Engineer: The target is a GrlR family regulatory protein from Comamonas: MSANGFYRVDFGALLPGAPGIVILENGQVRGGDGGYIYSGTYTENSGEISAQLKVKPAQAGATSVFGTVGQAFQLNLAGSISPGVFSLSGPAPVPGGPKISIRGTKVSAIDF

The starting design is a 68-residue minibinder: DELSLEELKELLRMLRRFWRAIEELRRNNDSEEDREELREMMEIFKRFYDKFKRLYRRKKEEEEEEEQ

Predicted complex (target, then binder):
Amino acid sequence: MSANGFYRVDFGALLPGAPGIVILENGQVRGGDGGYIYSGTYTENSGEISAQLKVKPAQAGATSVFGTVGQAFQLNLAGSISPGVFSLSGPAPVPGGPKISIRGTKVSAIDF
Amino acid sequence: DELSLEELKELLRMLRRFWRAIEELRRNNDSEEDREELREMMEIFKRFYDKFKRLYRRKKEEEEEEEQ
Repeated sequence: MSANGFYRVDFGALLPGAPGIVILENGQVRGGDGGYIYSGTYTENSGEISAQLKVKPAQAGATSVFGTVGQAFQLNLAGSISPGVFSLSGPAPVPGGPKISIRGTKVSAIDF
Repeated sequence: DELSLEELKELLRMLRRFWRAIEELRRNNDSEEDREELREMMEIFKRFYDKFKRLYRRKKEEEEEEEQ
């Protein structure tokens, strides 16, 4: 089973925000929402997944779900993946920030 | 294939919002390295946008024919 796909991603209930989109393809992560873009890498082994993402704001003054304003930051995430669904969590990029929880649901294969 | 009209509509909205975010970042960023990264990202997301738009159009036509 391959993790490749186009996913809709949602943050946990504690961190309200617009849902995002993410493409997982051969160890690469590309995605974003209306205020940020994400890029980075993931590894997957036997239903376990980890990812290192760089998150960049689209414009000055953008506020992330972590309260960061106008600056790029990195997320280190780990969790599980199964056919069509993944769950990731990790520490906030700032001291004292809330832990992040992300769920992804595959909505399309990469077939082009 | 199994996406509903509502789901496709939502995906197209999300992709348009994402596209606007990329364009805003390009406008505010003069780095050639960042511009190339954004261009590559735009390319793959455009392929998905075109795919979902074709699927939406097809499914909408099918529903209109069934209503006749």

What does the site look like?

Analyst: The binder lays two helices across the target's strands and adjoining loops. The target offers nonpolar Phe6, Ile21, Ile23, Ile37 and Val107, charged Arg8, Arg30, Lys54 and Lys56, and a tail ending in Asp111 and Phe112. Every structure and outcome here is computed rather than measured.

Engineer: Take I44V+K51N+K59T, in helix 2. Binder Ile44 touches target Ile23, Lys51 bonds to target Ser108 and Asp111, and Lys59 has no steady partner. How would affinity compare with the start?

Analyst: Predicted affinity is far lower. Val44 shifts to target Arg30, Asn51 trades its polar bonds for contact with target Phe112, and Thr59 stays free. Losing the lysine's bonds may matter, but this variant cannot separate the three substitutions.

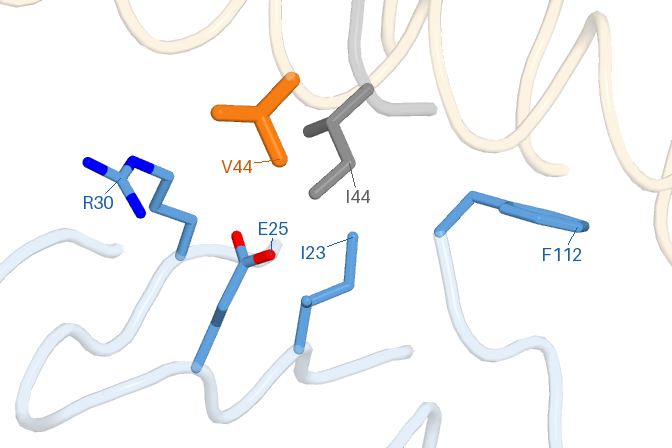
I44V beside target Ile23, Glu25, Arg30 and Phe112, with the old side chain gray, the new one orange and target residues blue. The close-ups each come from a single predicted structure, whose polar contacts are dashed; the text follows the consensus of the predictions, so the two can differ.

Engineer: Binder Phe48, in helix 2, nestles among target Phe6, Ile23, Ser108, Ala109, Ile110 and Phe112. Does the F48M variant lose affinity?

Analyst: Yes, the predicted loss is large. Met48 keeps only target Phe6, and binder Leu15 and Phe45 also shed contacts. In this setting, the flexible chain apparently cannot fill the space the ring occupies.

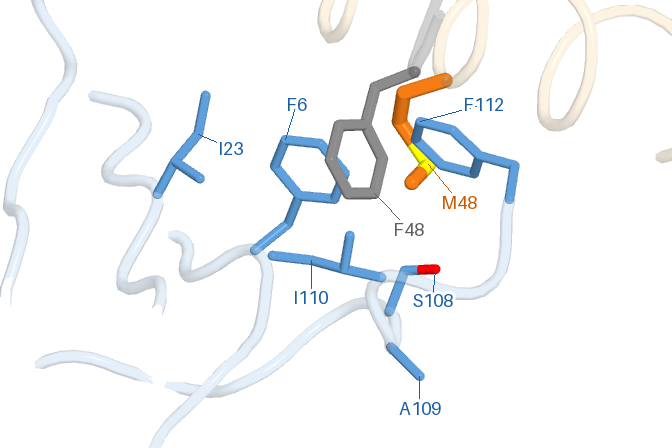
F48M among target Phe6, Ile23, Ile110 and Phe112.

Engineer: Give me a call on K51N alone, replacing the lysine that hydrogen-bonds to target Ser108 and pairs with Asp111: keep, cut or indifferent?

Analyst: Cut; modelled binding worsens sharply, and the binder has no reliable placement. Asparagine is shorter and uncharged, which suggests the starting design depends on lysine's reach or charge.

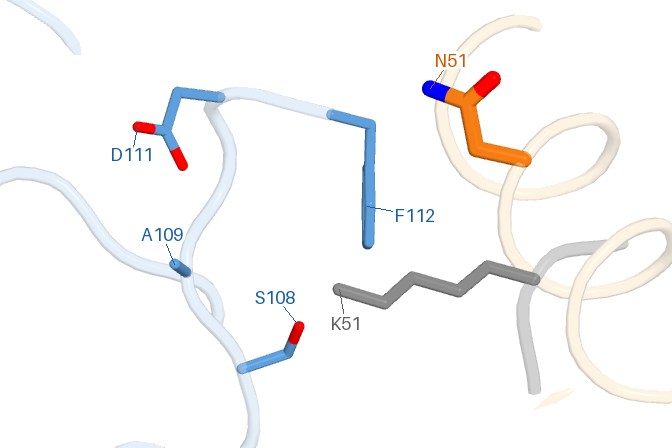
K51N near target Ser108, Ala109, Asp111 and Phe112.

Engineer: In helix 1, binder Phe18 covers target Ile21, Gly31, Gly32 and Ile37, and Glu24 touches target Gln59. Binder Phe48 sits between target Phe6 and the tail. Would swapping to F18P+E24N+F48M improve our hit?

Analyst: No, it is predicted to be a major setback. Pro18 retains only target Gly32, Asn24 disengages, and Met48 reaches just target Phe6 and Phe112. Proline may also distort the helix, since it lacks a backbone hydrogen-bond donor.

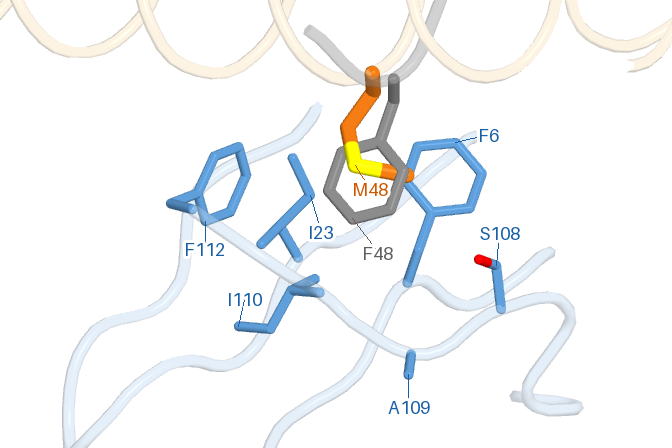
F48M with target Phe6, Ile23, Ser108 and Phe112.

Engineer: Binder Leu11 touches target Val107, Phe45 spans target Phe6, Ile21, Ile23, Arg30 and Gly31, and Phe52 meets target Phe6 and Ser108. Does L11R+F45Q+F52M make the binder stick better?

Analyst: No, computed binding is much worse, with no dependable pose to inspect. Putting charged and polar groups against a largely nonpolar surface is a plausible cause.

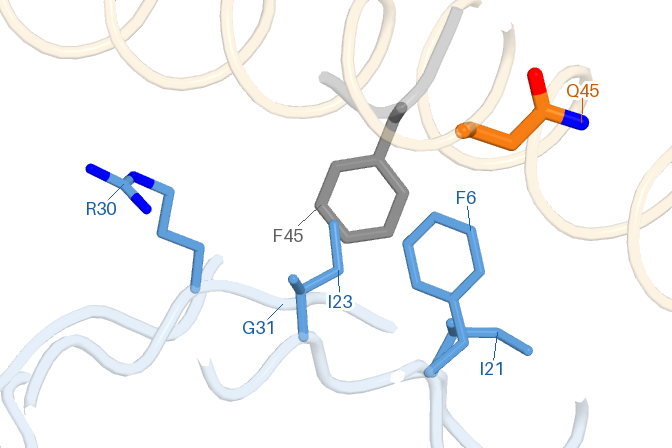
F45Q against target Phe6, Ile21, Ile23, Arg30 and Gly31.

Engineer: Next is F18L+I22V+F48M. Binder Phe18 stretches from target Ile21 to Ile37, Ile22 only grazes target Ile37, and Phe48 contacts target Phe6, Ile23 and the tail. Is this variant a stronger binder?

Analyst: Yes, it is predicted to be stronger and becomes the running best. Leu18 rests on target Ile21 and Gly32, Val22 settles against target Ile37, and Met48 reaches target Phe6, Ile110 and Phe112. Binder Leu11 moves from target Val107 to Phe6. Since F48M alone does badly, the smaller helix 1 residues may let the binder sit in a way that accommodates methionine.

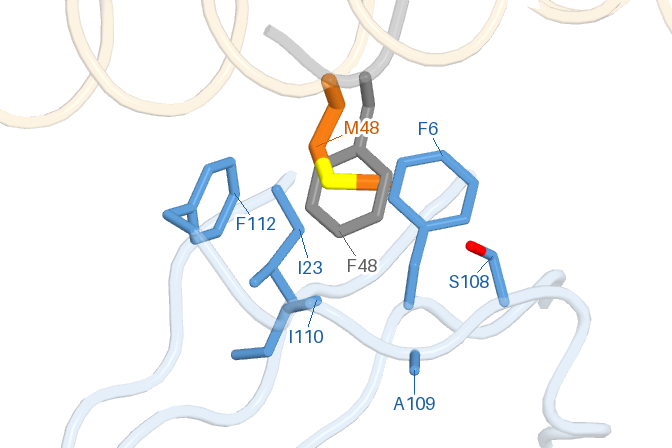
F48M surrounded by target Phe6, Ile23, Ile110 and Phe112.

Engineer: Binder Glu37, in helix 2, hydrogen-bonds to target Ser39 and forms salt bridges with target Lys54 and Lys56. Imagine the running best with only E37G. How would affinity compare?

Analyst: It is expected to be far lower. Gly37 makes no lasting contact. The missing bonds may contribute, as may glycine's tendency to loosen a helix.

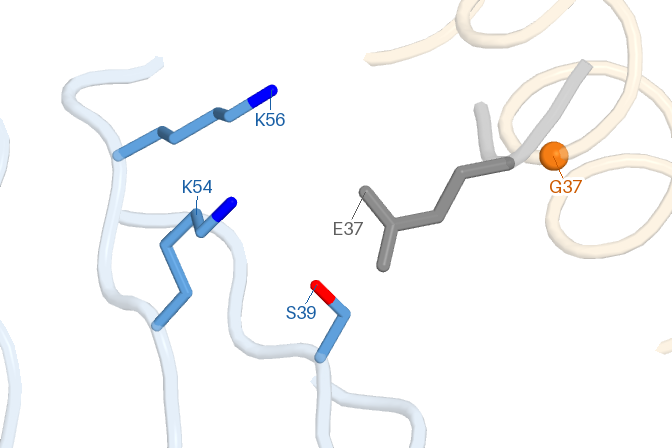
E37G beside target Ser39, Lys54 and Lys56.

Engineer: Binder Leu3, in the opening loop, brushes target Val107. Leu18 meets target Ile21 and Gly32, and Leu25 meets target Ile37. Does L3M+L18V+L25G lose affinity?

Analyst: Yes, a great deal in the prediction. Met3 remains marginal, Val18 exchanges target Ile21 for Asp33, and Gly25 scarcely reaches target Ile37 and Ala58. Binder Leu11 and Leu15 both leave target Phe6. Thinner packing and a less stable helix 1 could each contribute.

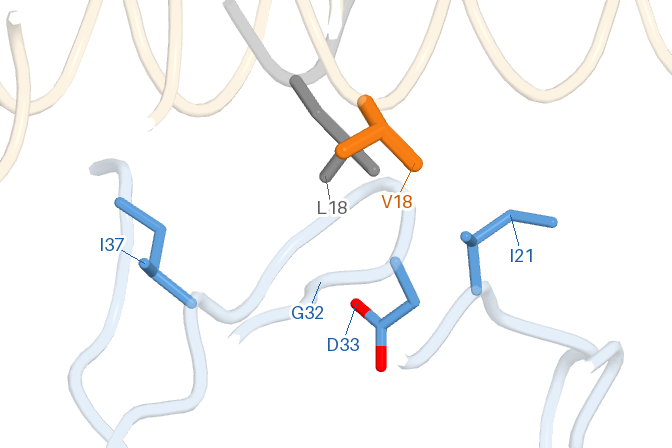
L18V near target Ile21, Gly32, Asp33 and Ile37.

Engineer: Binder Glu37 bonds to target Ser39, Lys54 and Lys56, Met41 lies against target Arg30 and Ile37, and Phe52 against target Phe6 and Ser108. What is your call on E37Y+M41Q+F52Y?

Analyst: Cut; predicted binding falls steeply. No trustworthy pose emerges, so contacts cannot explain it. Removing a charge while making two packing residues more polar may be too disruptive.

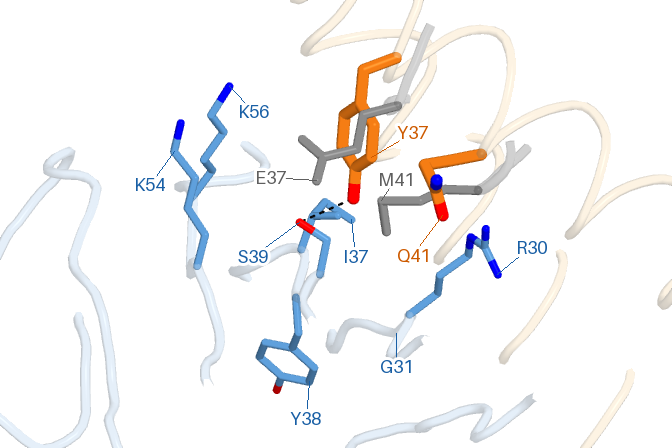
E37Y+M41Q with target Arg30, Ile37, Ser39, Lys54 and Lys56.

Engineer: Binder Glu40, in helix 2, forms a salt bridge with target Arg30. Would swapping the running best for E40V be an improvement?

Analyst: No, it is modelled as a lateral change and is not carried forward. Val40 leans on target Arg30, while binder Ile44 loses target Phe112 and binder Lys51 loses its salt bridge. The charge pair at position 40 appears dispensable.

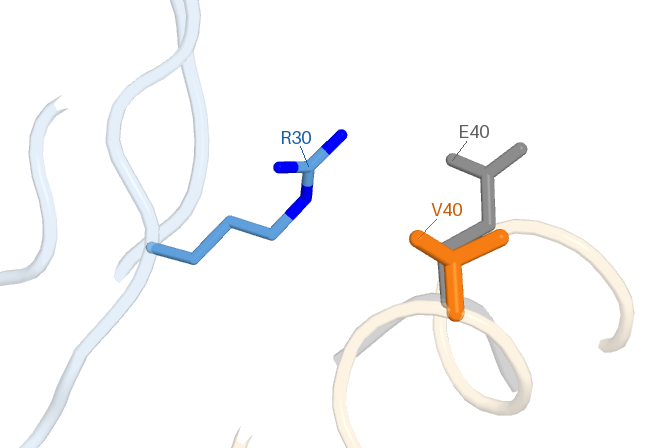
E40V beside target Arg30.

Engineer: Binder Leu11, in helix 1, now touches target Phe6. Does L11Y make the binder stick better?

Analyst: Yes, predicted binding improves, making this the running best. Tyr11 keeps target Phe6, adds Ile21 and Val107, and hydrogen-bonds to target Arg8. Tyrosine probably suits this spot because its ring spans the nonpolar patch while its hydroxyl can reach a polar neighbour.

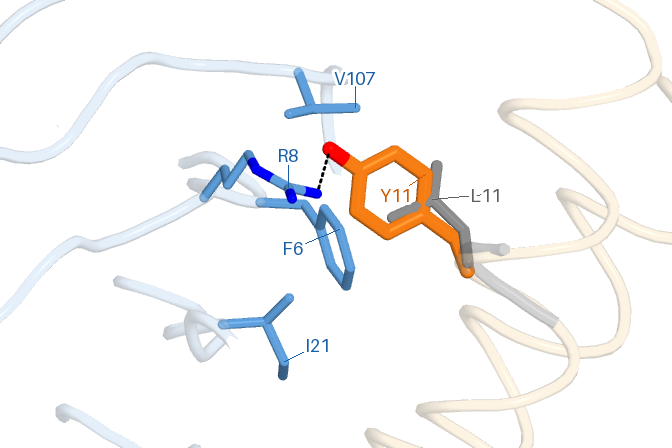
L11Y among target Phe6, Arg8, Ile21 and Val107.

Engineer: Binder Arg17 hydrogen-bonds to the backbone of target Gly34, Glu37 engages target Ser39 and Lys54, and Arg47 touches target Phe112. Is R17H+E37R+R47F a stronger binder?

Analyst: No, it is predicted to bind about as well, so the running best stands. His17 bonds to the backbone of target Asp33 and Gly34, Phe47 contacts target Asp111 and Phe112, and Arg37 has no stable partner. The new contacts may offset the glutamate's lost bonds, or E37G may suffer mainly from helix flexibility.

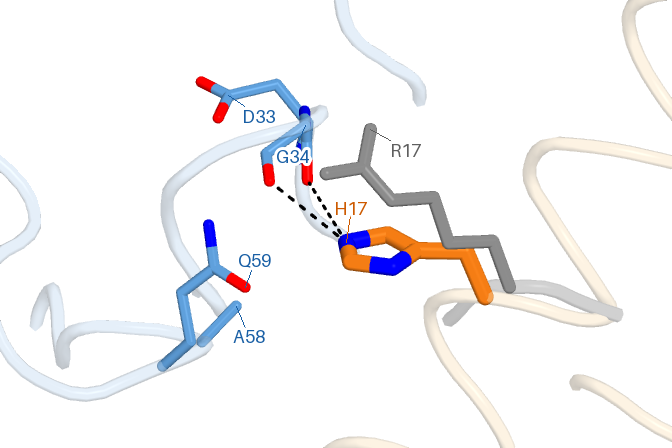
R17H near target Asp33, Gly34, Ala58 and Gln59.

Engineer: Binder Ile44 now touches target Ile23, Arg30 and Phe112. How would a version differing only by I44V compare?

Analyst: Computed affinity is comparable, and Ile44 stays. Val44 holds target Ile23 and Arg30, though both it and binder Met48 lose target Phe112. The extra methyl group seems to add little here.

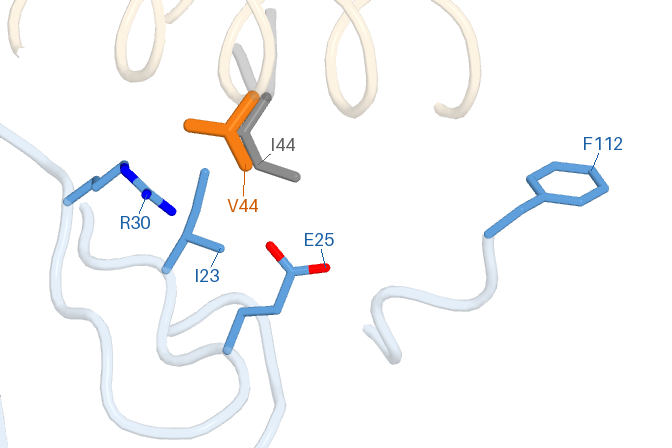
I44V with target Ile23, Glu25, Arg30 and Phe112.

Engineer: Binder Glu23, in helix 1, has no steady contact with the target. Does E23Q lose affinity?

Analyst: No, predicted affinity is preserved, with no change of running best. Gln23 is equally unengaged, which probably explains why removing the charge matters so little.

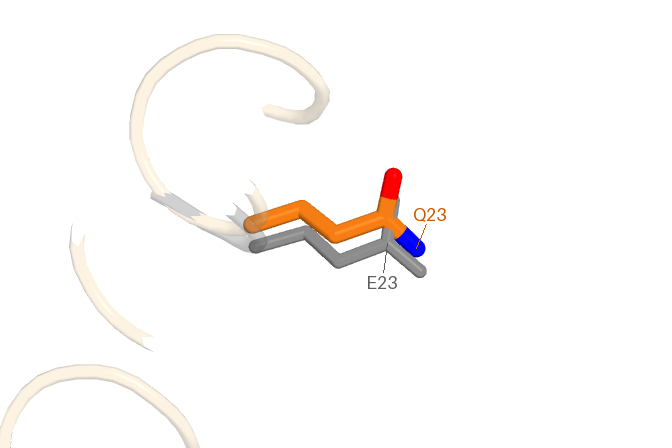
E23Q, with no target residue close enough to draw.

Engineer: Binder Leu3 touches target Val107, Tyr11 engages target Phe6, Arg8, Ile21 and Val107, and Phe52 meets target Phe6 and Ser108. Keep, cut or indifferent on L3A+Y11N+F52Y?

Analyst: Cut; modelled binding is far worse and the placement becomes uncertain. Shrinking positions 3 and 11 probably uncovers the nonpolar patch. Both variants containing F52Y do badly, but neither isolates its added hydroxyl.

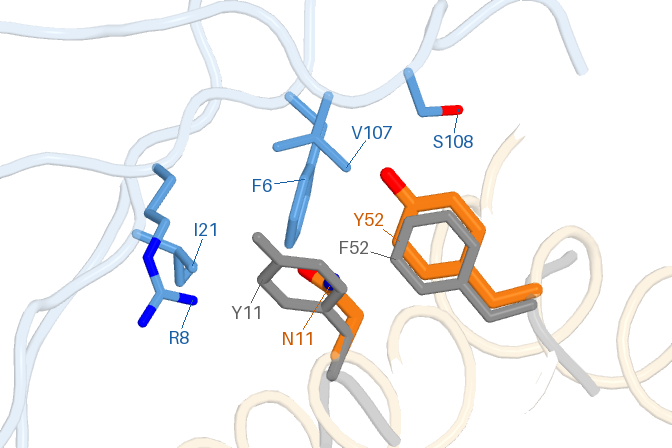
Y11N+F52Y, laid onto the earlier design's pose, near target Phe6, Arg8, Ile21, Val107 and Ser108.

Engineer: E40R reverses the charge of the binder glutamate paired with target Arg30. Would that swap improve our hit?

Analyst: No, the prediction is a sideways move, so Glu40 stays. Arg40 puts a like charge near target Arg30, but binder Glu37 switches its salt bridge from target Lys54 to Arg30, which may soften the repulsion.

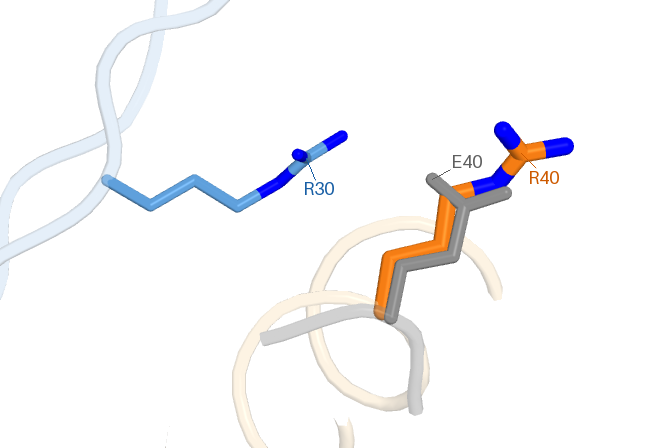
E40R next to target Arg30.

Engineer: Binder Leu3 touches target Val107, Glu10 pairs with target Arg8, and Lys51 bonds to target Ser108, Ala109 and Asp111. Does L3M+E10M+K51N make it stick better?

Analyst: No, predicted binding stays roughly level, and the running best is unchanged. Met3 keeps target Val107, Met10 disengages, and Asn51 bonds to the backbone of target Ile110 and touches Phe112. Target Phe112 leaves binder positions 44, 47 and 48 for Phe52, Arg54 and Leu55. That rearrangement may explain why K51N is tolerated here despite its cost in the starting design.

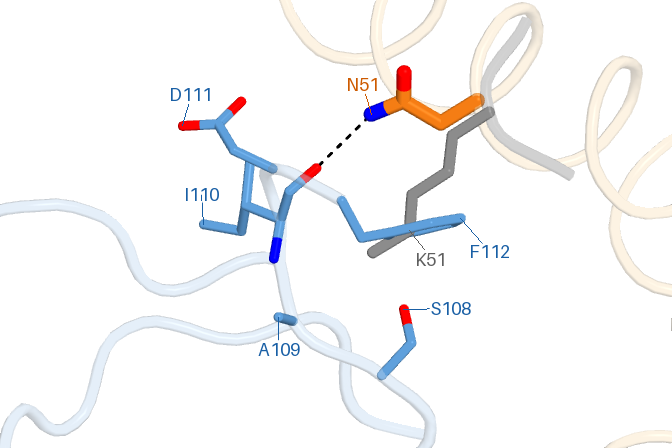
K51N beside target Ser108, Ala109, Ile110, Asp111 and Phe112.

Engineer: Binder Glu10 pairs with target Arg8, Leu18 rests on target Ile21 and Gly32, and Met48 on target Phe6, Ile110 and Phe112. Is E10A+L18V+M48R stronger?

Analyst: No, it is predicted to be much weaker. Ala10 loses the salt bridge, Val18 adds target Asp33, and Arg48 touches target Phe6 and Ile23 but releases the tail. A charge in that nonpolar pocket is a likely cost, though valine's poor fit to helices may contribute.

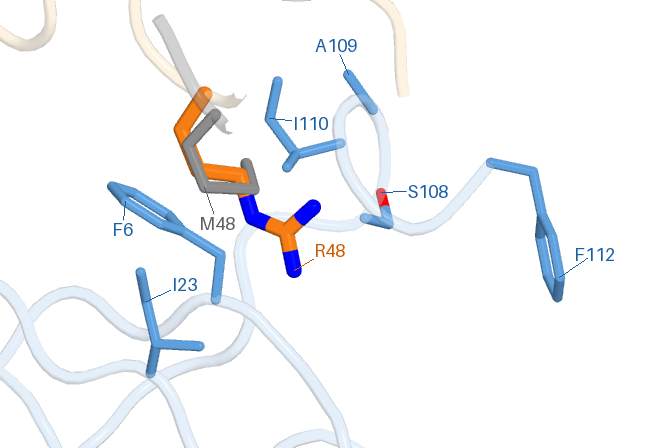
M48R among target Phe6, Ile23, Ile110 and Phe112.

Engineer: Which design is best overall?

Analyst: The one carrying L11Y+F18L+I22V+F48M, predicted to bind far better than the start, with a confidently modelled interface: DELSLEELKEYLRMLRRLWRAVEELRRNNDSEEDREELREMMEIFKRMYDKFKRLYRRKKEEEEEEEQ

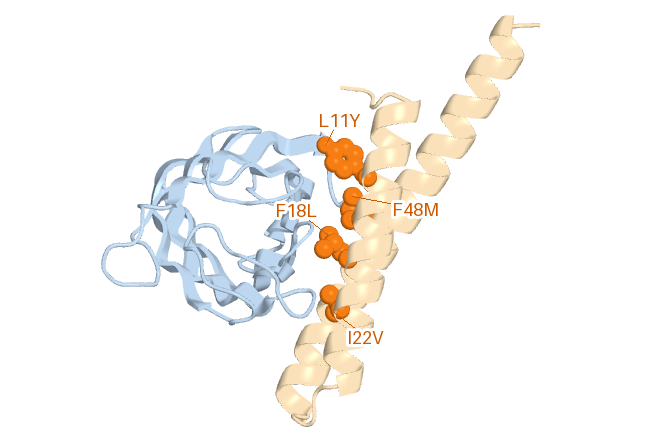
The final complex, with the target pale blue, the binder pale orange and side chains that differ from the start as orange spheres.

Engineer: What does this target want from a binder?

Analyst: The predictions favor nonpolar coverage of target Phe6, Ile21, Ile23 and Ile37. On helix 1, tyrosine at binder position 11 is the one gain traced to a single substitution, combining packing with a hydrogen bond to target Arg8. Binder Leu18, Val22 and Met48 succeed as a set, while the starting design prefers Phe48. Binder Met41, Phe45 and Phe52 complete the nonpolar face, although none is varied alone.

Around that core, the predictions favor a helix-friendly residue at binder position 37, where glutamate reaches target Ser39 and Lys54. They also favor a hydrogen-bonding link from position 51 to the target's tail, with lysine the safer choice. Binder positions 23 and 40 tolerate the charge changes tried, and position 44 accepts valine in the final design.

The predictions disfavor glycine at position 37. On the weaker evidence of combined substitutions, they also disfavor glycine or proline in helix 1, a small polar residue at position 11, and charged or polar side chains in the nonpolar core.